Fitting an antibody to a helical face of a sulfur carrier protein

A surface that mixes small nonpolar side chains with long charged ones poses a chemical problem. A binder has to cover the nonpolar parts closely, yet any charge it shields from water needs a partner in return. Here that surface is a largely helical face of the molybdopterin synthase sulfur carrier subunit from an Acidobacteriota bacterium, and the binder is an antibody Fv.

Target sequence: MKVTMRYFARVAELTGCQDQQLELAPGTTAGQALAEVARRHPALGATGFSPLLAVNREHAAASRVLADGDEVAIFPPVSGG

Starting design: VH: QVQLVQSGAEVKKPGSSVKVSCKASGGTPSSNSFSWVRQAPGQGLEWMGWIFRTYGIPNYAQKFQGRVIITADESSNTAYMELNSLKSEDTAVYYCAKEVLRYNPKTGRTTVVGFGIWGQGTMVTVSS VL: DIVLTQTPLSLPVSLGDQASISCRSSQSVLDSDGEYDLHWYLQKPGQSPKLLIYKASNRFSGVPDRFSGSGSGTDFTLKISRVEAEDLGVYFCSQSVGFPPFTFGAGTKLELK

The two are predicted to dock like this:
Amino acid sequence: MKVTMRYFARVAELTGCQDQQLELAPGTTAGQALAEVARRHPALGATGFSPLLAVNREHAAASRVLADGDEVAIFPPVSGG
Amino acid sequence: QVQLVQSGAEVKKPGSSVKVSCKASGGTPSSNSFSWVRQAPGQGLEWMGWIFRTYGIPNYAQKFQGRVIITADESSNTAYMELNSLKSEDTAVYYCAKEVLRYNPKTGRTTVVGFGIWGQGTMVTVSS
Amino acid sequence: DIVLTQTPLSLPVSLGDQASISCRSSQSVLDSDGEYDLHWYLQKPGQSPKLLIYKASNRFSGVPDRFSGSGSGTDFTLKISRVEAEDLGVYFCSQSVGFPPFTFGAGTKLELK
């Protein structure tokens, strides 16, 4: 399945982009998508913060199962970090 | 350089479980993830799953979903792979591996590149 | 799933020969930076795999220059200009861009005639 990642504030700085297409296994959760992004973007993965997640503009737990075409947003947990 | 040291070989009976450890040590940068890859005798490499150490979030290959548990202990920089309901076809060498990091001057960012760091392997033999 | 198909599965050689190993992917392995996330490993008998070539064409640290990688799209090649005894073993290609995030080819055994 394909999802669109959206990166906000410091997360966008650490990834070097504002969005990215990601291909994932069916049944992948929002938390697993975050882990894949952090693997691909070591600067993000090296931070110590627990990012906030939203799916289709609604706050989501890491356990939220994703669907094809979902938009997954990643936010820093503290402003100005 | 980062080194991965795995726990010792194990002989198990069918239906039991095995838990293999993989401790990372050394000072060079590496990814925050641990992958587990196995190799049956005379066979190729089979990726089993990975864990992102910092978040403690595992991802499993579909074949192993429901039988494998991958965990990490951030304080000891150690990952674990537990395989349950063992069968004779689970006889294999089990490796932990980490991707290495490289700076990309075109993008100005560091990225992951293949598995440059491998443990020595843990032989798990499942026999009655 | 991204399937990697290696050919040949067995490659008998004499020392000093040139060797060429192919890896074809079922899908693109191009990442968002325009690089191919296709890697090559050598596993010598009784040893862990060792990274040789990363991102299609980059030699990993300590890898002799007789090893080279090339390719684009879905077709990739590992070449050894002059095979030495220490090069014998099984060569695997792998990808790290897709789903599942890591897959391996079946391997190519480089062995003496």

All structures and binding changes described here come from computer modelling, and none has been measured. Numbering is sequential along each chain. Antibody residues are marked VH or VL, and unmarked residues belong to the target.

At the start, CDR-H2 lies along the helix bearing Ala35 and Ala38, while CDR-H3 and CDR-L3 gather around Arg39, Arg40 and Pro42. Each mutant is built from the working design, the best so far, and compared with it.

With proline in place of VH Val112, is binding tightened or loosened?

Prediction: seemingly neither. In CDR-H3, the valine only grazes Arg39 and Pro42, whereas the proline ring rests against Arg40 and Pro42. The closer fit brings no evident advantage by itself, so the starting sequence remains the working design.

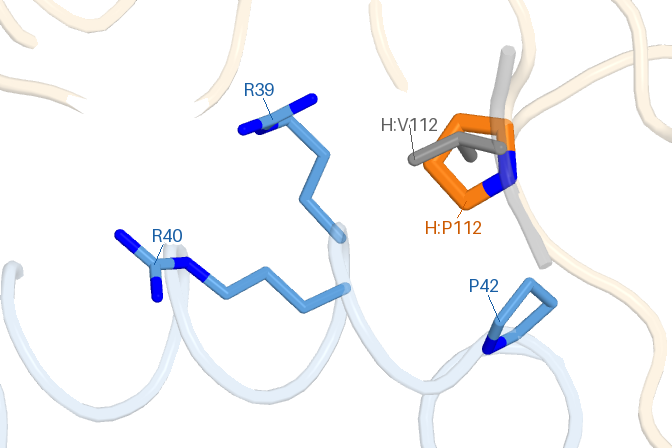
Proline in place of VH Val112 beside Arg39, Arg40 and Pro42, with the old side chain gray, the new one orange and target residues blue. Each close-up shows one of several predicted models, with close polar atoms joined by dashes; the discussion ignores those that don't recur across predictions.

Which label suits isoleucine in place of VH Leu101, glutamine in place of VH Thr110 and proline in place of VH Val112 together: beneficial, detrimental or neutral?

Prediction: beneficial. All three CDR-H3 residues now meet Pro42. Isoleucine keeps the leucine's contact, glutamine lies against a ring that the shorter threonine only brushed, and proline again reaches Arg40 too. Fuller enclosure of Pro42 may explain the gain. Since proline alone is neutral, at least one of the other mutations seems necessary. All three enter the working design.

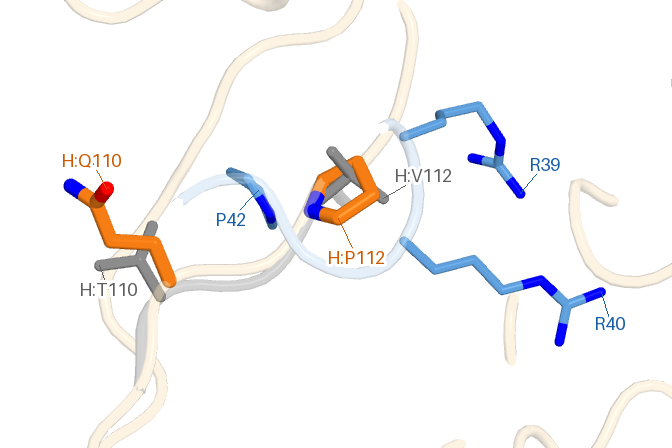
Proline in place of VH Val112 and glutamine in place of VH Thr110, with Arg39, Arg40 and Pro42.

Does a mutant with leucine in place of VH Tyr55, arginine in place of VH Asn59 and tyrosine in place of VL Phe99 lose affinity?

Prediction: yes, affinity is lost. In CDR-H2, leucine holds Leu34 and meets Ala35, but gives up the tyrosine's contacts with Ala38 and Pro51. Arginine trades a faint touch on Gln32 for equally faint ones on Ala25 and Thr28. The CDR-L3 tyrosine keeps Leu24 and Glu36 and adds Glu23. The blame cannot be apportioned, and none of these mutations is kept.

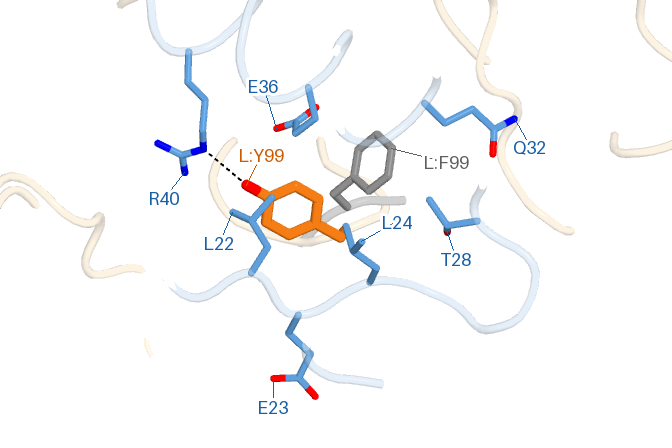
Tyrosine in place of VL Phe99, near Glu23, Leu24 and Glu36.

Does methionine in place of VH Glu99 tighten or loosen binding?

Prediction: loosened, and greatly so. This CDR-H3 glutamate lies against Arg39 and forms a salt bridge with it. With methionine, the model finds no reliable way to seat the antibody. Methionine has similar reach but no charge, which suggests that Arg39 needs a negative partner when the antibody covers it. The glutamate stays.

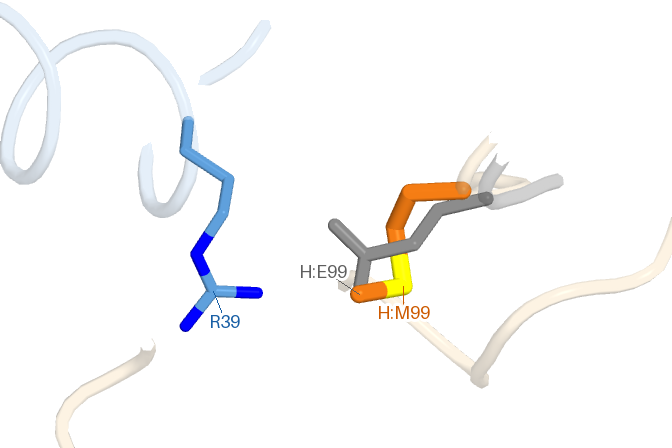
Methionine in place of VH Glu99 beside Arg39, with the mutant overlaid on the earlier design's pose.

Is the combination of leucine in place of VH Ile57, leucine in place of VH Pro112 and tyrosine in place of VL Phe99 beneficial, detrimental or neutral?

Prediction: strongly detrimental. VH Leu57 keeps Gly31 and Ala35 but loses Gln32. VH Leu112 stays on Pro42 while shifting from Arg40 to Arg39, and the tyrosine meets Leu24 and Glu36 as phenylalanine did. Elsewhere, VH Phe52 leaves Ala35 and VL Ser32 loses a hydrogen bond to Gln20. Small disturbances may add up, though no single one explains so large a fall. The mutant is discarded.

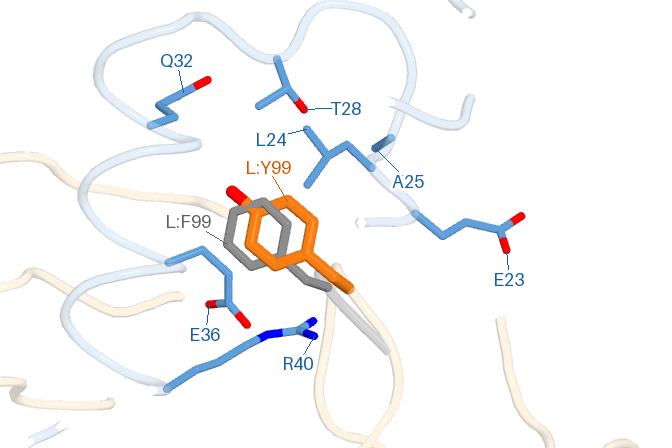
Tyrosine in place of VL Phe99, among Leu24, Ala25, Thr28 and Glu36.

Is affinity lost with isoleucine in place of VH Glu99, glycine in place of VH Pro112 and isoleucine in place of VL Phe102?

Prediction: yes, a great deal of it. The original residues supply the salt bridge to Arg39, a ring against Arg40 and Pro42, and an aromatic contact from CDR-L3 to Arg39. The mutant cannot be placed with any confidence. Judging by the methionine mutant, removing the charge could be enough, so little is learned about the other two mutations. The working design stands.

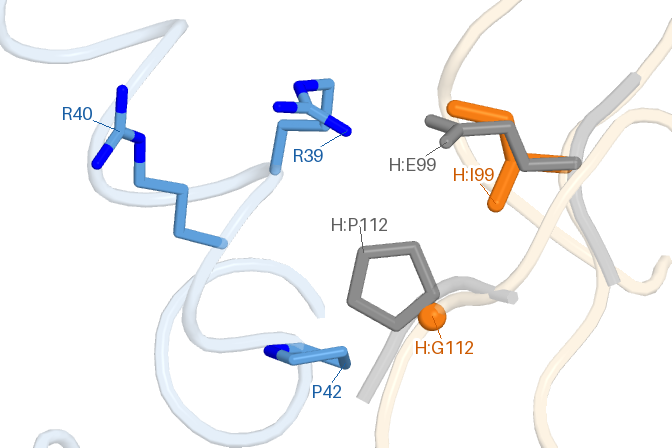
Glycine in place of VH Pro112 and isoleucine in place of VH Glu99, overlaid on the earlier pose with Arg39, Arg40 and Pro42.

With valine in place of VH Trp50 and tryptophan in place of VH Ile101, is binding tighter or looser?

Prediction: looser, by the look of it. The broad CDR-H2 tryptophan spans Ala35, Glu36 and Arg39, while valine makes no lasting contact. The new CDR-H3 tryptophan only meets Pro42, as isoleucine did, and VH Tyr55 slips off Ala38. Uncovering the helix is the likelier cause, although the mutations are not tested apart. Neither is adopted.

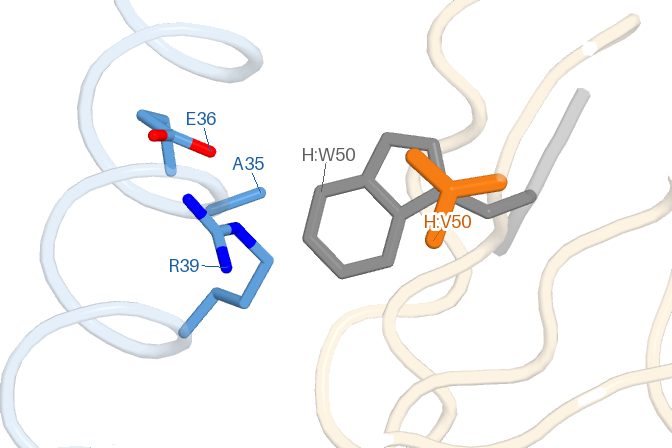
Valine in place of VH Trp50, facing Ala35, Glu36 and Arg39.

Are isoleucine in place of VH Ser33 and glycine in place of VL Pro101, taken together, beneficial, detrimental or neutral?

Prediction: beneficial. The CDR-H1 serine has no stable contact with the target, but isoleucine reaches Arg39, whose long hydrocarbon stem can suit a nonpolar neighbor. Neither proline nor glycine engages the target, so any effect there is presumably indirect, perhaps through the flexibility of CDR-L3. The pair succeeds despite losing the hydrogen bond from VL Ser32 to Gln20, and both mutations are carried forward.

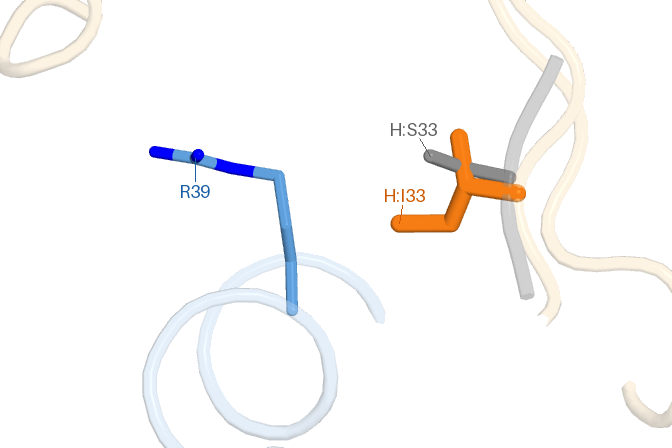
Isoleucine in place of VH Ser33, next to Arg39.

Does the mutant with leucine in place of VH Tyr55 and arginine in place of VL Ser32 lose affinity?

Prediction: no, affinity is roughly preserved. Leucine keeps Leu34 and Ala35, exchanging Ala38 and Pro51 for Phe49. In CDR-L1, where serine only skims Gln20, arginine lies against Cys17 and Gln20 and hydrogen-bonds to the Thr15 backbone. VH Gln110 loses Pro42. Gains and losses may cancel, or each may be minor. The working design is unchanged.

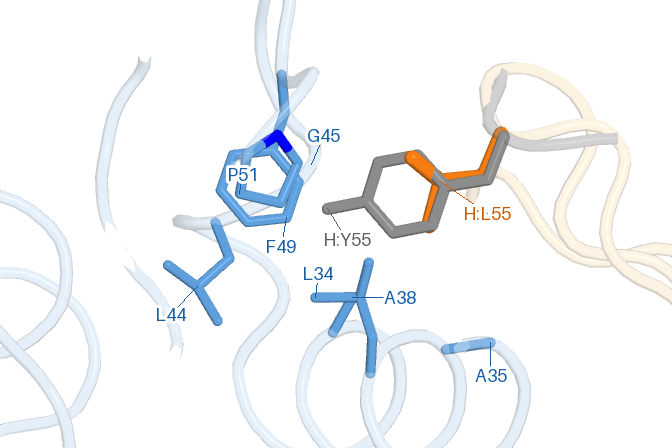
Leucine in place of VH Tyr55, with Leu34, Ala35, Ala38, Phe49 and Pro51.

With leucine in place of VH Asn59, is binding tightened or loosened?

Prediction: tightened, by the look of it. In the current design this CDR-H2 asparagine rests against Gln32, and leucine does too. VL Phe99 gains Ala25, while VH Trp50 loses Glu36. The contacts alone hardly explain the gain, but a nonpolar side chain of similar size may be easier to bury here than an amide. The leucine joins the working design.

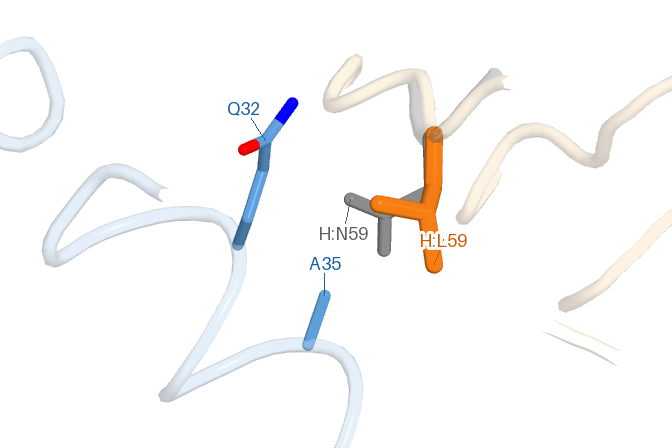
Leucine in place of VH Asn59, near Gln32 and Ala35.

Which label suits tyrosine in place of VH Phe52: beneficial, detrimental or neutral?

Prediction: neutral. This CDR-H2 phenylalanine covers Ala35, Ala38 and Gly45, small residues that let a flat ring come close. Tyrosine keeps both alanines and loses the glycine. The ring appears to do the work, with the hydroxyl merely tolerated, and phenylalanine is retained.

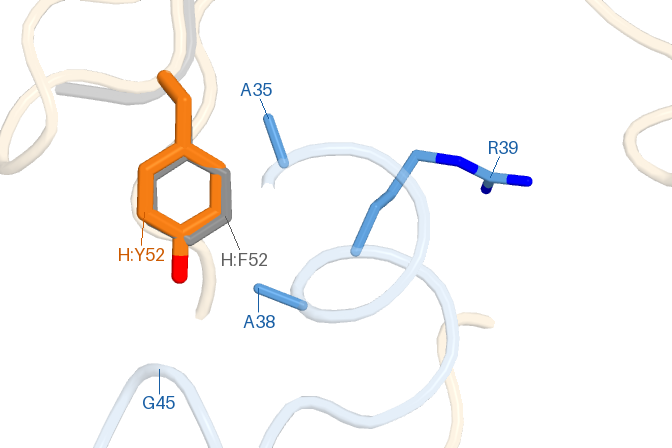
Tyrosine in place of VH Phe52, with Ala35, Ala38, Arg39 and Gly45.

Do leucine in place of VH Phe52 and glutamate in place of VL Gly98 cost affinity?

Prediction: yes, affinity falls. Leucine keeps the alanines and loses Gly45, while the CDR-L3 glutamate lacks even the glycine's light touch on Glu36 and Arg40. CDR-H2 also rearranges. VH Tyr55 leaves Ala35 and Ala38, and the VH Pro58 backbone loses its hydrogen bond to Gln32. In exchange, VH Trp50 meets Arg39, and VH Thr54 and VH Tyr55 hydrogen-bond to the backbones of Gly45 and Leu44, respectively. These gains apparently fall short. Either mutation could be responsible, and both are dropped.

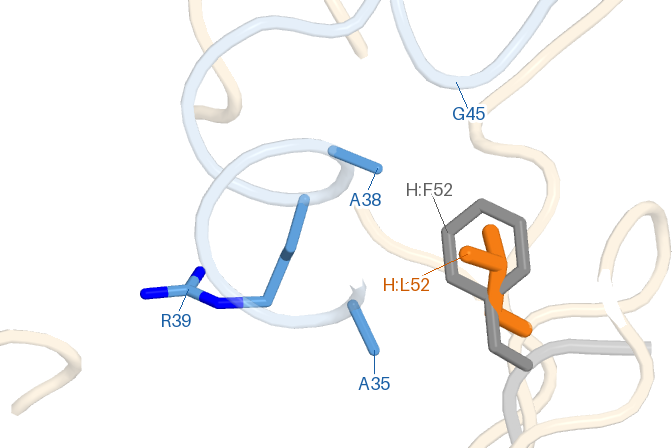
Leucine in place of VH Phe52, with Ala35, Ala38, Arg39 and Gly45.

Is binding tightened or loosened by tryptophan in place of VH Tyr55, glutamine in place of VH Glu99 and valine in place of VL Phe102?

Prediction: sharply loosened. Tryptophan retains the tyrosine's contacts except Ala35. Glutamine, shaped like glutamate but uncharged, loses the salt bridge and scarcely meets Arg39, and valine loses the phenylalanine's hold on that arginine. VH Trp50 moves from Ala35 to Arg39, VH Phe52 also leaves Ala35, and the VL Val97 backbone loses its hydrogen bond to Arg40. Weakened support for Arg39 is the likeliest cause. Nothing is carried forward.

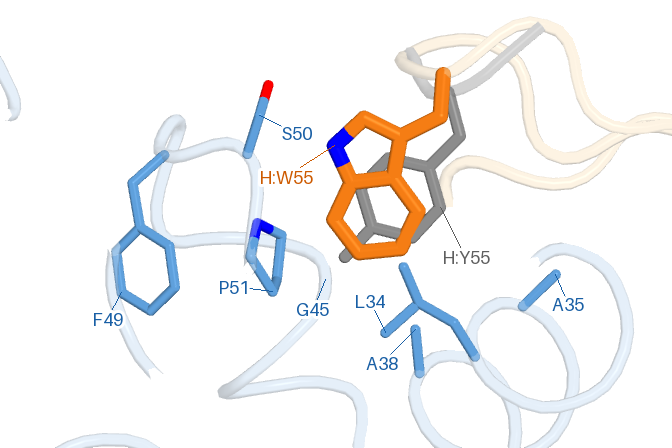
Tryptophan in place of VH Tyr55, among Leu34, Ala35, Ala38 and Pro51.

Is pairing arginine in place of VH Phe52 with leucine in place of VH Arg109 beneficial, detrimental or neutral?

Prediction: detrimental. The new arginine keeps only Ala38 of the ring's partners. In CDR-H3, leucine replaces a firm contact on Gly16 with glancing ones around Glu13, Thr15 and Gly16. VH Trp50 gains Arg39, but VH Tyr55 loses Leu34 and Ala35, and VH Asn32 loses its hydrogen bond to the Gly45 backbone. A charge probably suits the alanine patch poorly, though the leucine may share the blame. The pair is set aside.

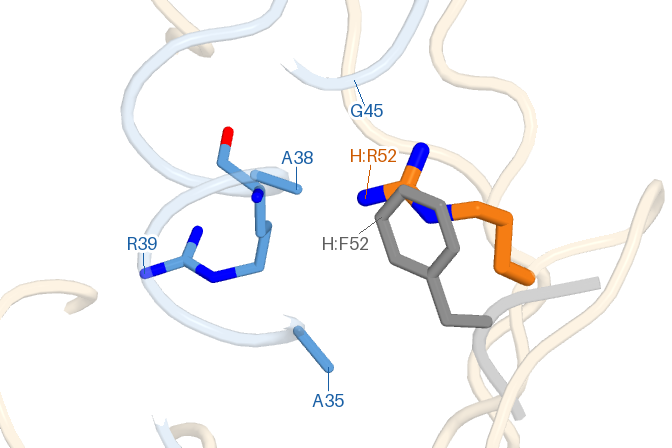
Arginine in place of VH Phe52, with Ala35, Ala38, Arg39 and Gly45.

Does a mutant with valine in place of VH Thr54, tryptophan in place of VH Tyr55 and lysine in place of VH Glu99 lose affinity?

Prediction: yes, and heavily. Beforehand, the threonine grazes Gly45, the tyrosine covers the patch from Leu34 to Pro51, and the glutamate pairs with Arg39. Afterward, no dependable complex emerges. Lysine would put a positive charge beside Arg39, which plausibly swamps whatever the CDR-H2 mutations do. The mutant is rejected.

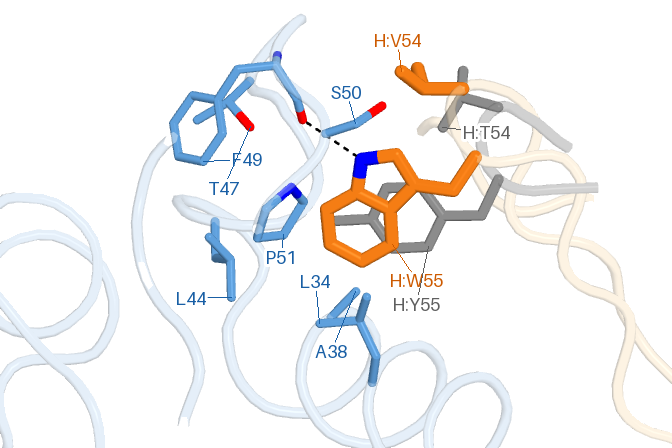
Tryptophan in place of VH Tyr55 and valine in place of VH Thr54, with Leu34, Ala38, Leu44 and Pro51.

With valine in place of VH Tyr55, is binding tightened or loosened?

Prediction: loosened, by the look of it. Tyrosine reaches Leu34, Ala35, Ala38 and Pro51, and valine holds none of them. VH Phe52 also loses Gly45, and VH Ile57 loses Ala35. Because the longer leucine keeps some contact in earlier mutants, the trouble seems to be reach: being nonpolar is not enough. Tyrosine stays.

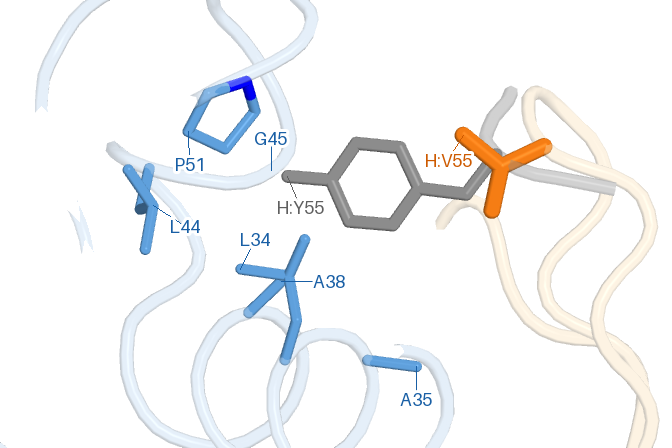
Valine in place of VH Tyr55, facing Leu34, Ala35, Ala38 and Pro51.

Is tyrosine in place of VL Ser32 beneficial, detrimental or neutral?

Prediction: neutral. Serine only skims Gln20, and tyrosine, for all its bulk, only skims Gln20 and Arg40. Together with the arginine mutant, this suggests a tolerant position at the rim of the interface. Serine is kept.

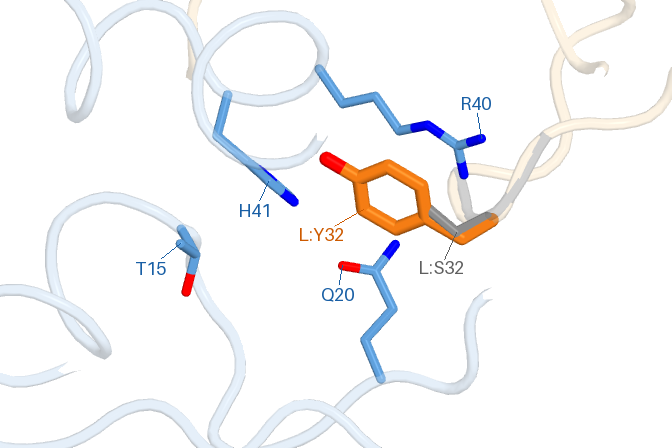
Tyrosine in place of VL Ser32, near Thr15, Gln20, Arg40 and His41.

The best design overall is therefore the working design completed by leucine in place of VH Asn59. It also carries VH Ile33, VH Ile101, VH Gln110, VH Pro112 and VL Gly101. It is predicted to bind far better than the start, through a confidently modelled interface.

Final design: VH: QVQLVQSGAEVKKPGSSVKVSCKASGGTPSSNIFSWVRQAPGQGLEWMGWIFRTYGIPLYAQKFQGRVIITADESSNTAYMELNSLKSEDTAVYYCAKEVIRYNPKTGRQTPVGFGIWGQGTMVTVSS VL: DIVLTQTPLSLPVSLGDQASISCRSSQSVLDSDGEYDLHWYLQKPGQSPKLLIYKASNRFSGVPDRFSGSGSGTDFTLKISRVEAEDLGVYFCSQSVGFPGFTFGAGTKLELK

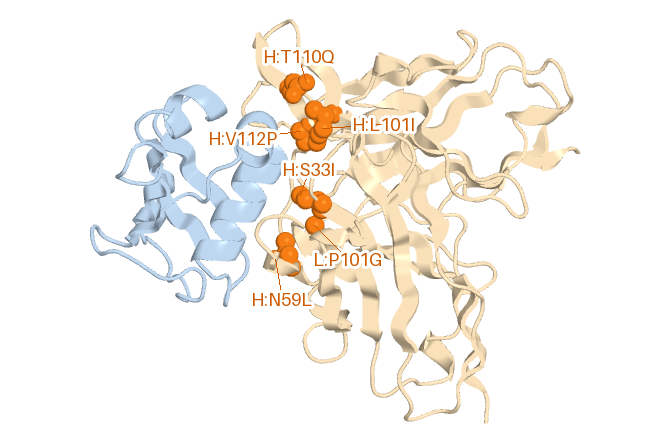
The final complex, with the target pale blue, the antibody pale orange and side chains that differ from the start as orange spheres.

Above all, the predictions favor a negative charge facing Arg39. Every replacement of VH Glu99, whether nonpolar, polar or positive, comes with a large predicted loss, although only methionine is tested alone. In the favored design, VH Ile33 and VL Phe102 flank that arginine, while the backbones of VL Ser96 and VL Val97 hydrogen-bond to Arg39 and Arg40.

Along the helix, the predictions favor broad nonpolar cover: tryptophan at VH 50, phenylalanine or tyrosine at VH 52, and a side chain with tyrosine's reach at VH 55. Beside Gln32 they favor leucine at VH 59, next to the retained VH Ile57. Around Pro42 they favor VH Ile101, VH Gln110 and VH Pro112 as a group.

The things to avoid, on this computed evidence, are leaving Arg39 without its counter-charge, shrinking the CDR-H2 aromatics to valine and, less certainly, putting a charge on the alanine patch. Extra bulk at the rim, as at VL 32, offers no predicted gain.